Side-chain edits in a nanobody against a BlaI/MecI/CopY family regulator

The target was a BlaI/MecI/CopY family transcriptional regulator from unclassified Candidatus Bathyarchaeota.

Target sequence: MSTSIQTLTQTKVKVLQPSEPTGRKEEYPTLSLPPNASCPDVIVELLKTDWGRKAPRTLNEIMEAMKLNALHYPKGTVSGRLADMTKKGVLRRIQTERGYGYILIKP

Starting nanobody, numbered sequentially along the chain: QVQLQESGGGLVQPGGSLRLSCAASGSDLRNVWIGWYRQAPGKQREPVAISLPGGSKSYAEPVKGRFTISRDNAQNKVYLQMNSLKPEDTAVYYCWLLDVEKFYESWGQGTQVTVSS

Predicted structure:
């Protein structure tokens, strides 16, 4: 039977560790998807959220939303899927100040 | 079902101005994306200006600073003020609406804008 007691003497060490901004993830959606979700399905679910409906979302924003939901696809895969889905009329590409953004036309 | 009716097209000299209007029926504009596309002869239809529900606006690069989109949610209308018109602005202009909750897209019939001496 043993217990670790290792705290309490760590005072006065000031390490710069800024707390994460409180609103960092309030802007990005939280998805509830199975771990084997396909890239196109994830794109559709992201763009169906309030986050996706409020503005056209760029490749970089979509990639960040995926990362924050622990969903990982190569950049070329996501970019290729966005282009294919746009060609098929599932998405519309719109010019923004941050570059091209995408909106969902048909889920 | 949403119906869109454009008006305000016509013939104008280079440097002139036109104001397009689009009246929407059958939808509340407060929660839709609405705006304008255009199609020149032999070209693909392209976005021109789009108004988002929160008041944000997006413009195609060739029209920035010359065109202004506005909406009147109370009257279910959207407008495109086109200033400093150029011959390359000659096209059929289409009102476009997307209801992002129902994923319903609608197009107007189009109005011709011709910029020519």
């Amino acid at each position: 039977m043993s217990t670790s007691i290792q705290t309490l003497t760590q005072t006065k060490v000031k390490v710069l560790q800024p707390s994460e901004p409180t609103g960092r993830k309030e802007e990005y959606p939280t998805l509830s998807l199975p771990p084997n979700a396909s890239c196109p399905d994830v794109i559709v679910e992201l763009l169906k959220t309030d986050w996706g409906r409020k503005a056209p979302r760029t490749l970089n924003e979509i990639m960040e939303a995926m990362k924050l939901n622990a969903l990982h696809y190569p950049k070329g895969t996501v970019s290729g899927r966005l282009a294919d889905m746009t060609k098929k009329g599932v998405l519309r590409r719109i010019q923004t100040e941050r570059g091209y953004g995408y909106i969902l036309i048909k889920p | 079902q949403v119906q869109l009716q454009e008006s305000g097209g016509g013939l104008v000299q280079p440097g002139g101005s036109l104001r397009l209007s689009c009246a929407a029926s059958g939808s509340d504009l407060r929660n839709v994306w609405i705006g304008w596309y255009r199609q020149a002869p032999g070209k693909q239809r392209e976005p021109v200006a789009i108004s988002l529900p929160g008041g944000s606006k997006s413009y195609a690069e060739p029209v920035k600073g010359r065109f202004t989109i506005s909406r009147d949610n109370a009257q279910n209308k959207v407008y495109l003020q086109m200033n400093s018109l150029k011959p390359e602005d000659t096209a059929v202009y289409y009102c476009w609406l997307l209801d992002v909750e129902k994923f319903y897209e609608s197009w107007g019939q189009g109005t011709q804008v011709t910029v020519s001496s």

All structures and outcomes here were predicted by computation, and none was tested experimentally.

1. E101Q removed the charge from the binder's Glu101, a CDR3 residue that only grazed target Arg53. Predicted affinity stayed about the same, and the starting sequence remained the working design. Gln101 was equally peripheral, which may explain the indifference, although the backbone of binder Val100 gained a hydrogen bond to Arg53.

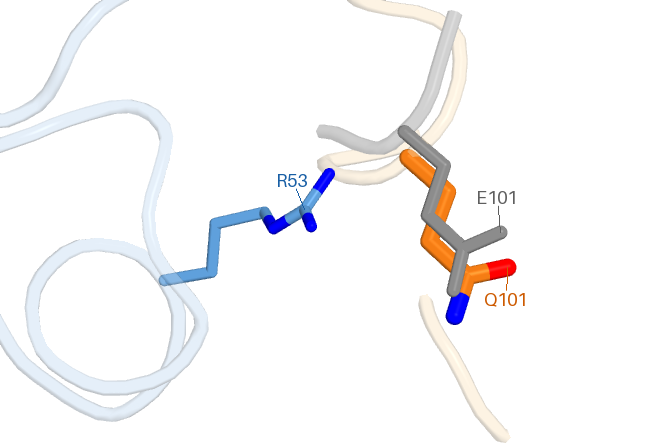
E101Q beside target Arg53, with the old side chain gray, the new one orange and the target blue. Only one of the repeated predictions is pictured each time, with dashes for its possible hydrogen bonds; the discussion ignores those that don't recur across predictions.

2. V100D put a carboxylate in place of CDR3's Val100, which rested against target Arg53. Its predicted effect was to weaken binding, so valine stayed. No reliable bound arrangement emerged to explain why, but a nearby arginine evidently did not guarantee that an acid would fit.

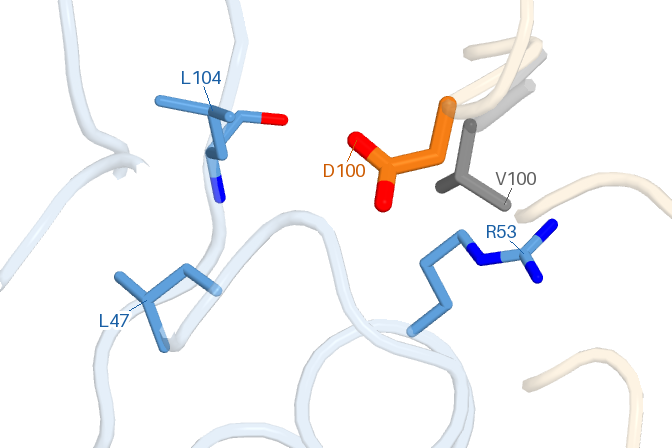
V100D overlaid on the earlier pose, with target Leu47, Arg53 and Leu104.

3. F103M exchanged a CDR3 ring lying against target Lys48, Leu104 and Pro107 for a flexible chain. With this edit, the complex was expected to be less stable, and Phe103 was retained. The variant could not be placed with confidence; perhaps methionine lacked the broad, rigid surface this patch suited.

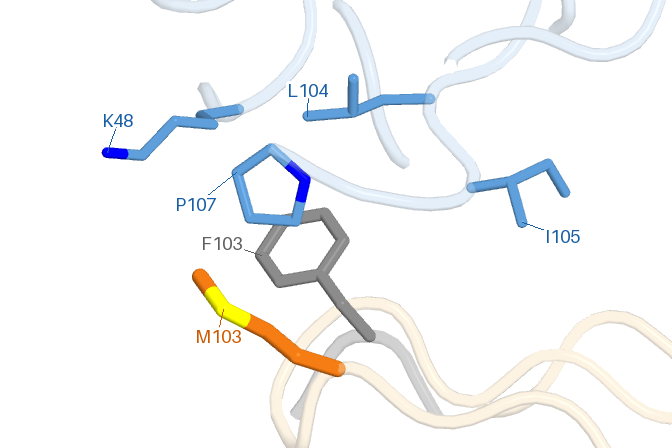
F103M overlaid on the earlier pose, with target Lys48, Leu104, Ile105 and Pro107.

4. V100S replaced the valine against target Arg53 with a small polar residue. The computed verdict was stabilizing for binding, and the edit entered the working design. Ser100 still touched Arg53 and also hydrogen-bonded to its backbone. The hydroxyl probably helped by satisfying a main-chain group without adding bulk or charge.

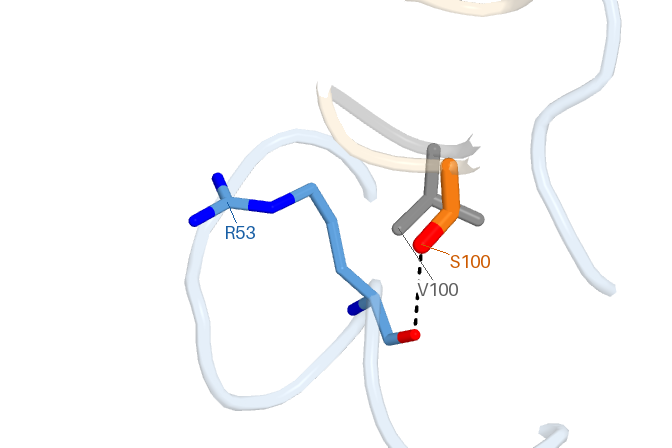
V100S beside target Arg53.

5. S100F swapped that serine, with its hydrogen bond to target Arg53, for a large ring. According to the prediction, the binder became far worse at holding the target, so serine stayed. No dependable pose was found. Together, the variants suggested that this position suited a small, uncharged hydrogen-bonding group.

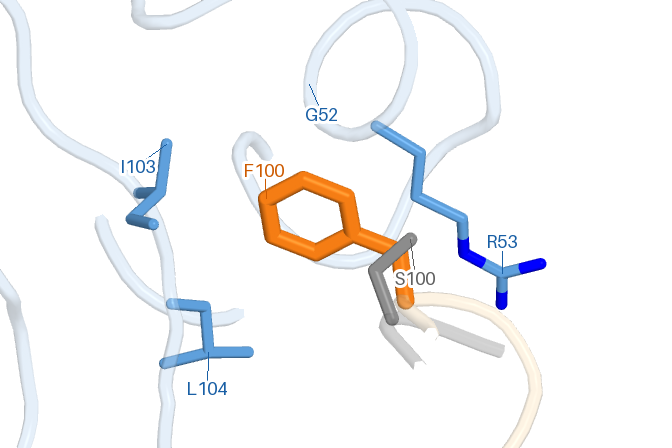
S100F with target Gly52, Arg53, Ile103 and Leu104.

6. F103Y added a hydroxyl to the ring contacting target Lys48, Leu104 and Pro107. Predicted affinity fell, and the edit was dropped. On the target, the ring traded Lys48 for Ile105, while binder Leu52 and Ser100 lost their packing against target Pro56 and Arg53, respectively. Accommodating the hydroxyl may have disturbed the wider fit in this design.

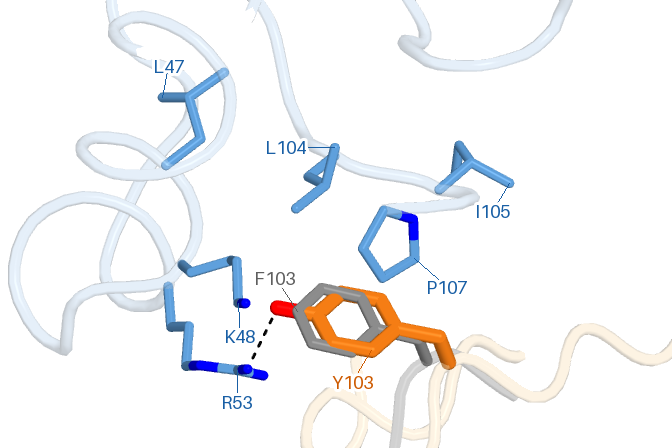
F103Y with target Lys48, Leu104, Ile105 and Pro107.

7. W33Y altered CDR1's Trp33, which hydrogen-bonded to the backbone of target Arg53 and covered target Ala55, Pro56, Ile94 and Ile103. What this did to modelled binding was strengthen it, and the edit was kept. Tyr33 retained only the proline and isoleucine contacts. Binder Trp96 shifted from target Ile103 to Arg92, and binder Glu105 met target Ile105. The smaller ring possibly let these other residues settle more favorably.

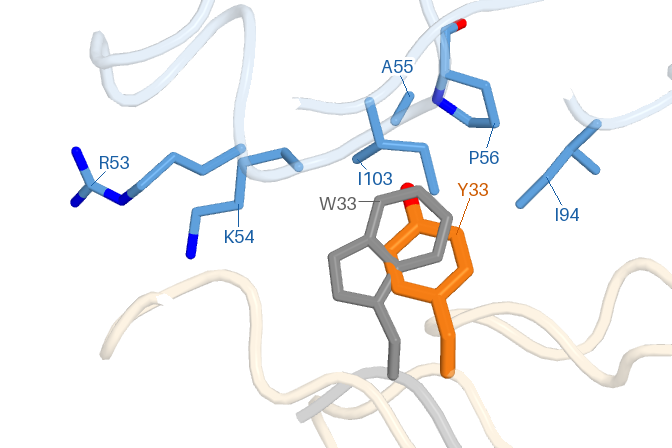
W33Y with target Arg53, Ala55, Pro56, Ile94 and Ile103.

8. S58L replaced CDR2's Ser58, which hydrogen-bonded to the backbone of target Gln95. Given this edit, the complex was expected to be about as stable as before, and serine remained. Leu58 lay against target Pro56 and Thr96. Binder Tyr33 gained hydrogen bonds to the target backbone at Arg53 and Ala55, but binder Tyr33, Trp96 and Leu98 each lost a packing contact. Gains and losses plausibly cancelled.

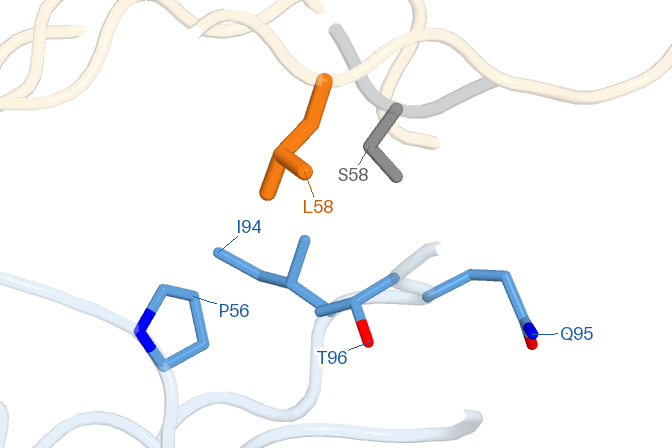
S58L with target Pro56, Ile94, Gln95 and Thr96.

9. Y104E introduced an acid at CDR3's Tyr104, which had no persistent target contact. The edit was computed to stabilize binding and joined the working design. Glu104 made no lasting contact either. However, binder Tyr33 gained hydrogen bonds to the target backbone at Arg53 and Ala55, binder Trp96 regained target Ile103, and binder Phe103 lost a contact with target Ile105. The benefit was presumably indirect, and the contacts did not establish its cause.

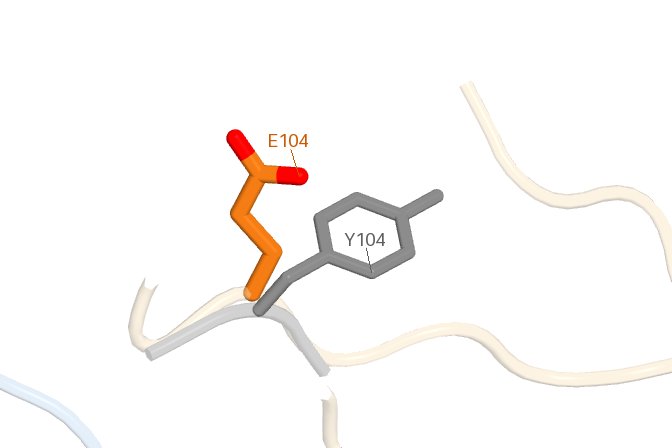
Y104E, with no target residue near enough to draw.

10. L98F enlarged CDR3's Leu98, which sat against target Ile103 and Ile105. The prediction had the binder holding the target better, so the edit was carried forward. Phe98 touched the same pair, while binder Tyr33 lost both backbone hydrogen bonds. The broader ring probably covered the two nonpolar side chains more fully, shielding them from water.

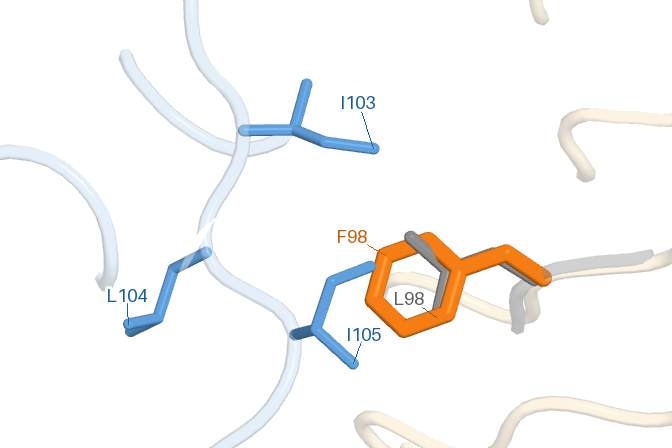
L98F with target Ile103, Leu104 and Ile105.

11. E105K reversed the charge of CDR3's Glu105, which formed a salt bridge with target Arg92 and leaned on target Ile105. Predicted affinity dropped sharply, and glutamate stayed. Lys105 kept the isoleucine contact but lost the bridge, likely turning an attraction into repulsion between positive charges.

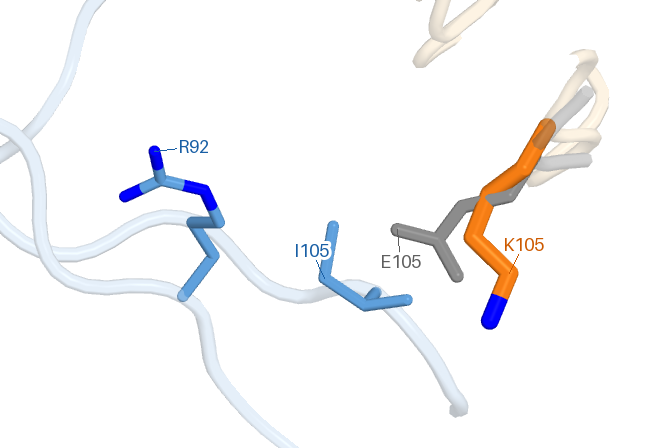
E105K with target Arg92 and Ile105.

12. W96F shrank CDR3's Trp96, which spanned target Arg92 and Ile103. Its modelled effect was to weaken binding, and it was set aside. Phe96 only brushed Arg92, suggesting that tryptophan's double ring was needed to reach both partners.

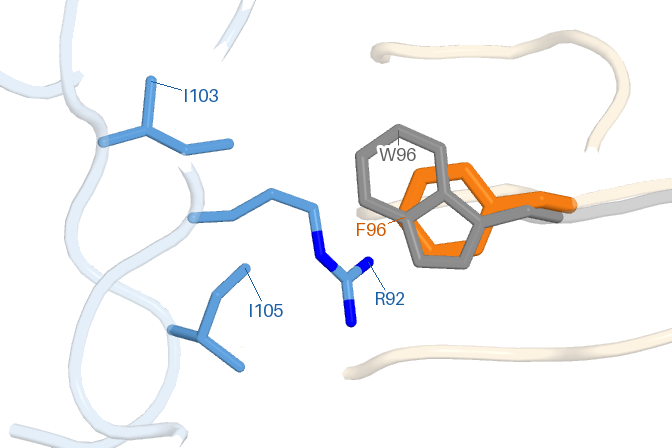
W96F with target Arg92, Ile103 and Ile105.

13. E105F put a neutral ring in place of the glutamate that paired with target Arg92 and touched target Ile105. With this edit, the complex was expected to be far less stable, so the working design stood. No trustworthy pose emerged. Both replacements here had removed the negative charge, pointing to the salt bridge as the likely requirement.

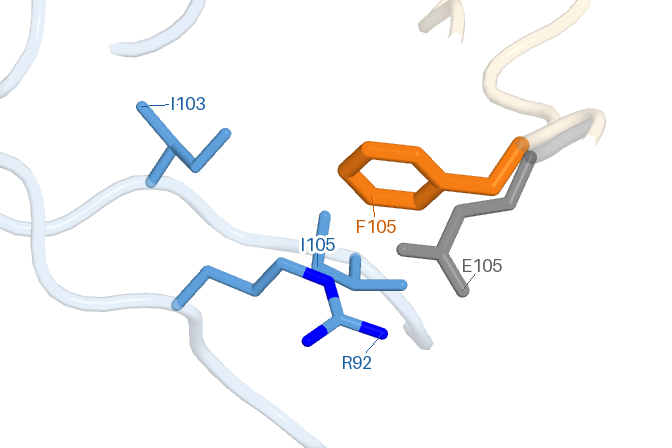
E105F overlaid on the earlier pose, with target Arg92, Ile103 and Ile105.

14. E101D shortened binder Glu101, which by now formed a salt bridge with target Arg53 but lay near the like charge of target Asp50. The computed verdict was neutral for binding, and the edit was not kept. Asp101 preserved the bridge and avoided Asp50, and binder Tyr33 recovered its backbone hydrogen bonds. These apparently tidier contacts did not explain the unchanged result.

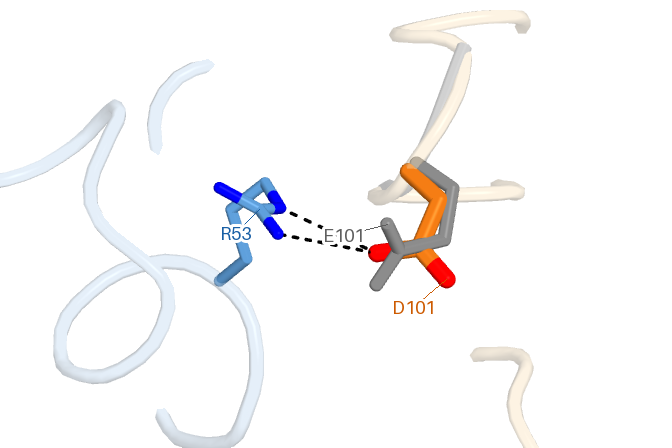
E101D beside target Arg53.

15. F103Y was tried in the updated working design, where Phe103 touched target Lys48, Arg53, Leu104 and Pro107. According to the prediction, the binder held the target about equally well, and phenylalanine stayed. Tyr103 lost only Lys48, while binder Tyr33 regained its backbone hydrogen bonds. The contrast with step 6 suggested that the hydroxyl's cost depended on the surrounding sequence.

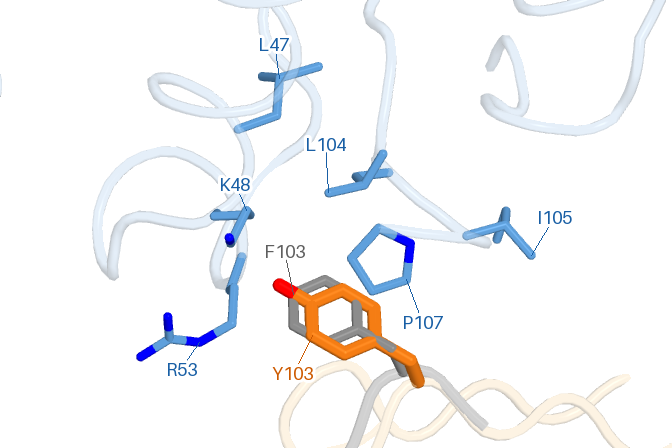
F103Y with target Lys48, Arg53, Leu104 and Pro107.

16. Y33I substituted a branched aliphatic chain for the ring lying across target Pro56, Ile94 and Ile103. Predicted affinity was much weaker, and tyrosine was retained. Ile33 reached only target Ile103. Being hydrophobic was apparently insufficient without a ring's reach across the patch.

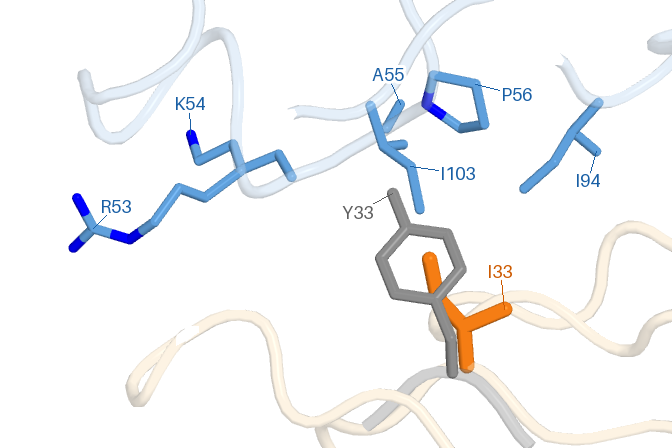
Y33I with target Pro56, Ile94 and Ile103.

17. F103D placed a short acid where the ring met target Lys48, Arg53, Leu104 and Pro107. What this did to predicted binding was weaken it greatly, and the edit was discarded. Asp103 kept Pro107 and formed a salt bridge with Arg53, but binder Glu101 lost its own bridge to that arginine. The binder seemingly gave up broad packing merely to exchange one ion pair for another.

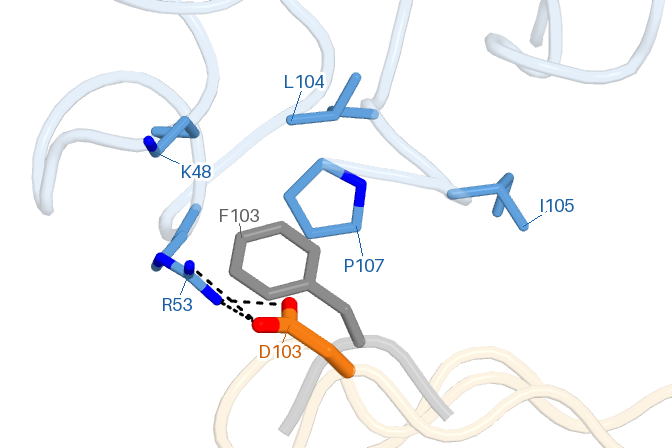
F103D with target Lys48, Arg53, Leu104 and Pro107.

18. S58G removed the side chain that hydrogen-bonded to the backbone of target Gln95. The resulting complex was expected to be about as stable, and serine stayed. Gly58 scarcely met Gln95, while binder Tyr33 regained its backbone hydrogen bonds and framework Tyr37 hydrogen-bonded to target Arg92. As with leucine, the serine's bond appeared replaceable.

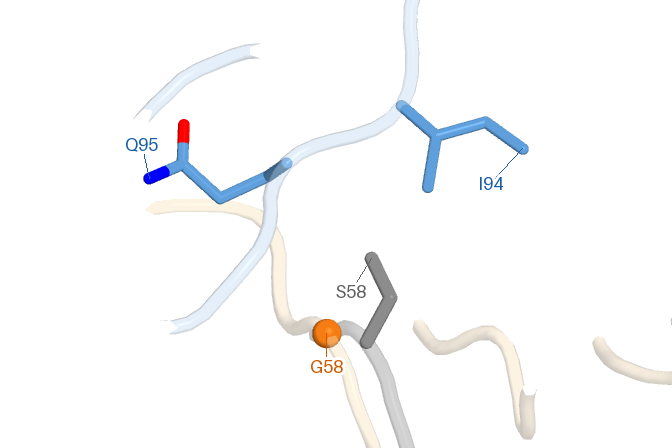
S58G with target Ile94 and Gln95.

19. F103V put a small hydrophobic residue in place of the ring against target Lys48, Arg53, Leu104 and Pro107. It was computed to destabilize binding and was not adopted. Val103 reached only Pro107, and binder Ser100 lost its packing against Arg53. Valine was probably too short to span this surface.

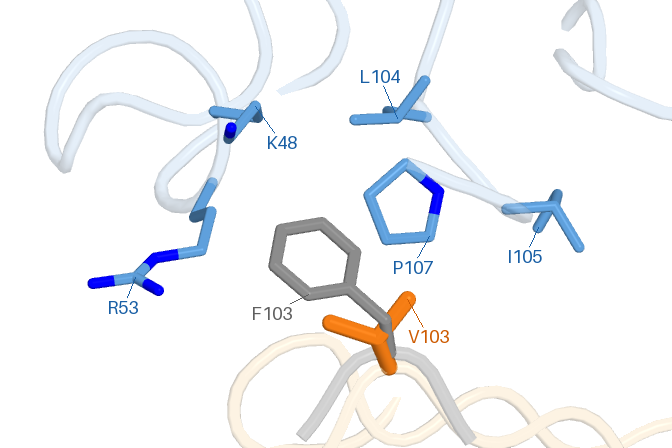
F103V with target Lys48, Arg53, Leu104 and Pro107.

The best design overall carried V100S, W33Y, Y104E and L98F. It was predicted to bind far better than the starting nanobody, with a confidently modelled interface.

Final sequence: QVQLQESGGGLVQPGGSLRLSCAASGSDLRNVYIGWYRQAPGKQREPVAISLPGGSKSYAEPVKGRFTISRDNAQNKVYLQMNSLKPEDTAVYYCWLFDSEKFEESWGQGTQVTVSS

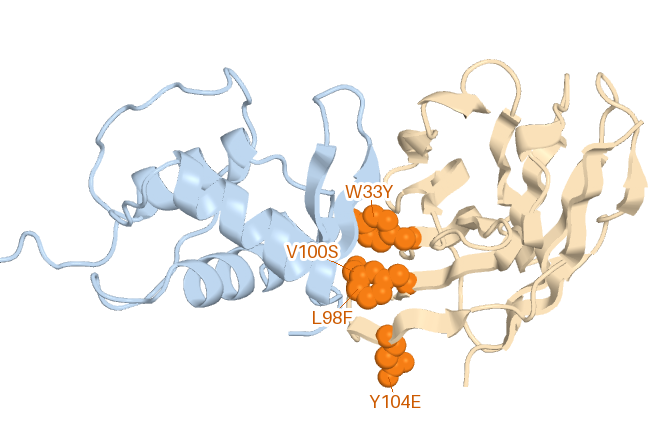
The final complex, with the target pale blue, the binder pale orange and the side chains changed from the start as orange spheres.

The predictions favored aromatic binder residues over the target's nonpolar surfaces: Tyr33 across Pro56, Ile94 and Ile103; Trp96 against Arg92 and Ile103; Phe98 on Ile103 and Ile105; and Phe103 among Lys48, Arg53, Leu104 and Pro107. Ring size had to suit the site, since tyrosine surpassed tryptophan at binder position 33, whereas tryptophan surpassed phenylalanine at 96.

Among polar binder residues, they favored a small hydrogen-bonding side chain at 100 for the backbone of target Arg53, and an acid at 105 for target Arg92. Glutamate at binder position 104 helped without steady contact, while 58 and 101 tolerated the edits tried. The changes to avoid in the binder, by these predictions, were removing the ring at 33 or 103, shrinking it at 96, putting an acid or a bulky ring at 100, and losing the negative charge at 105.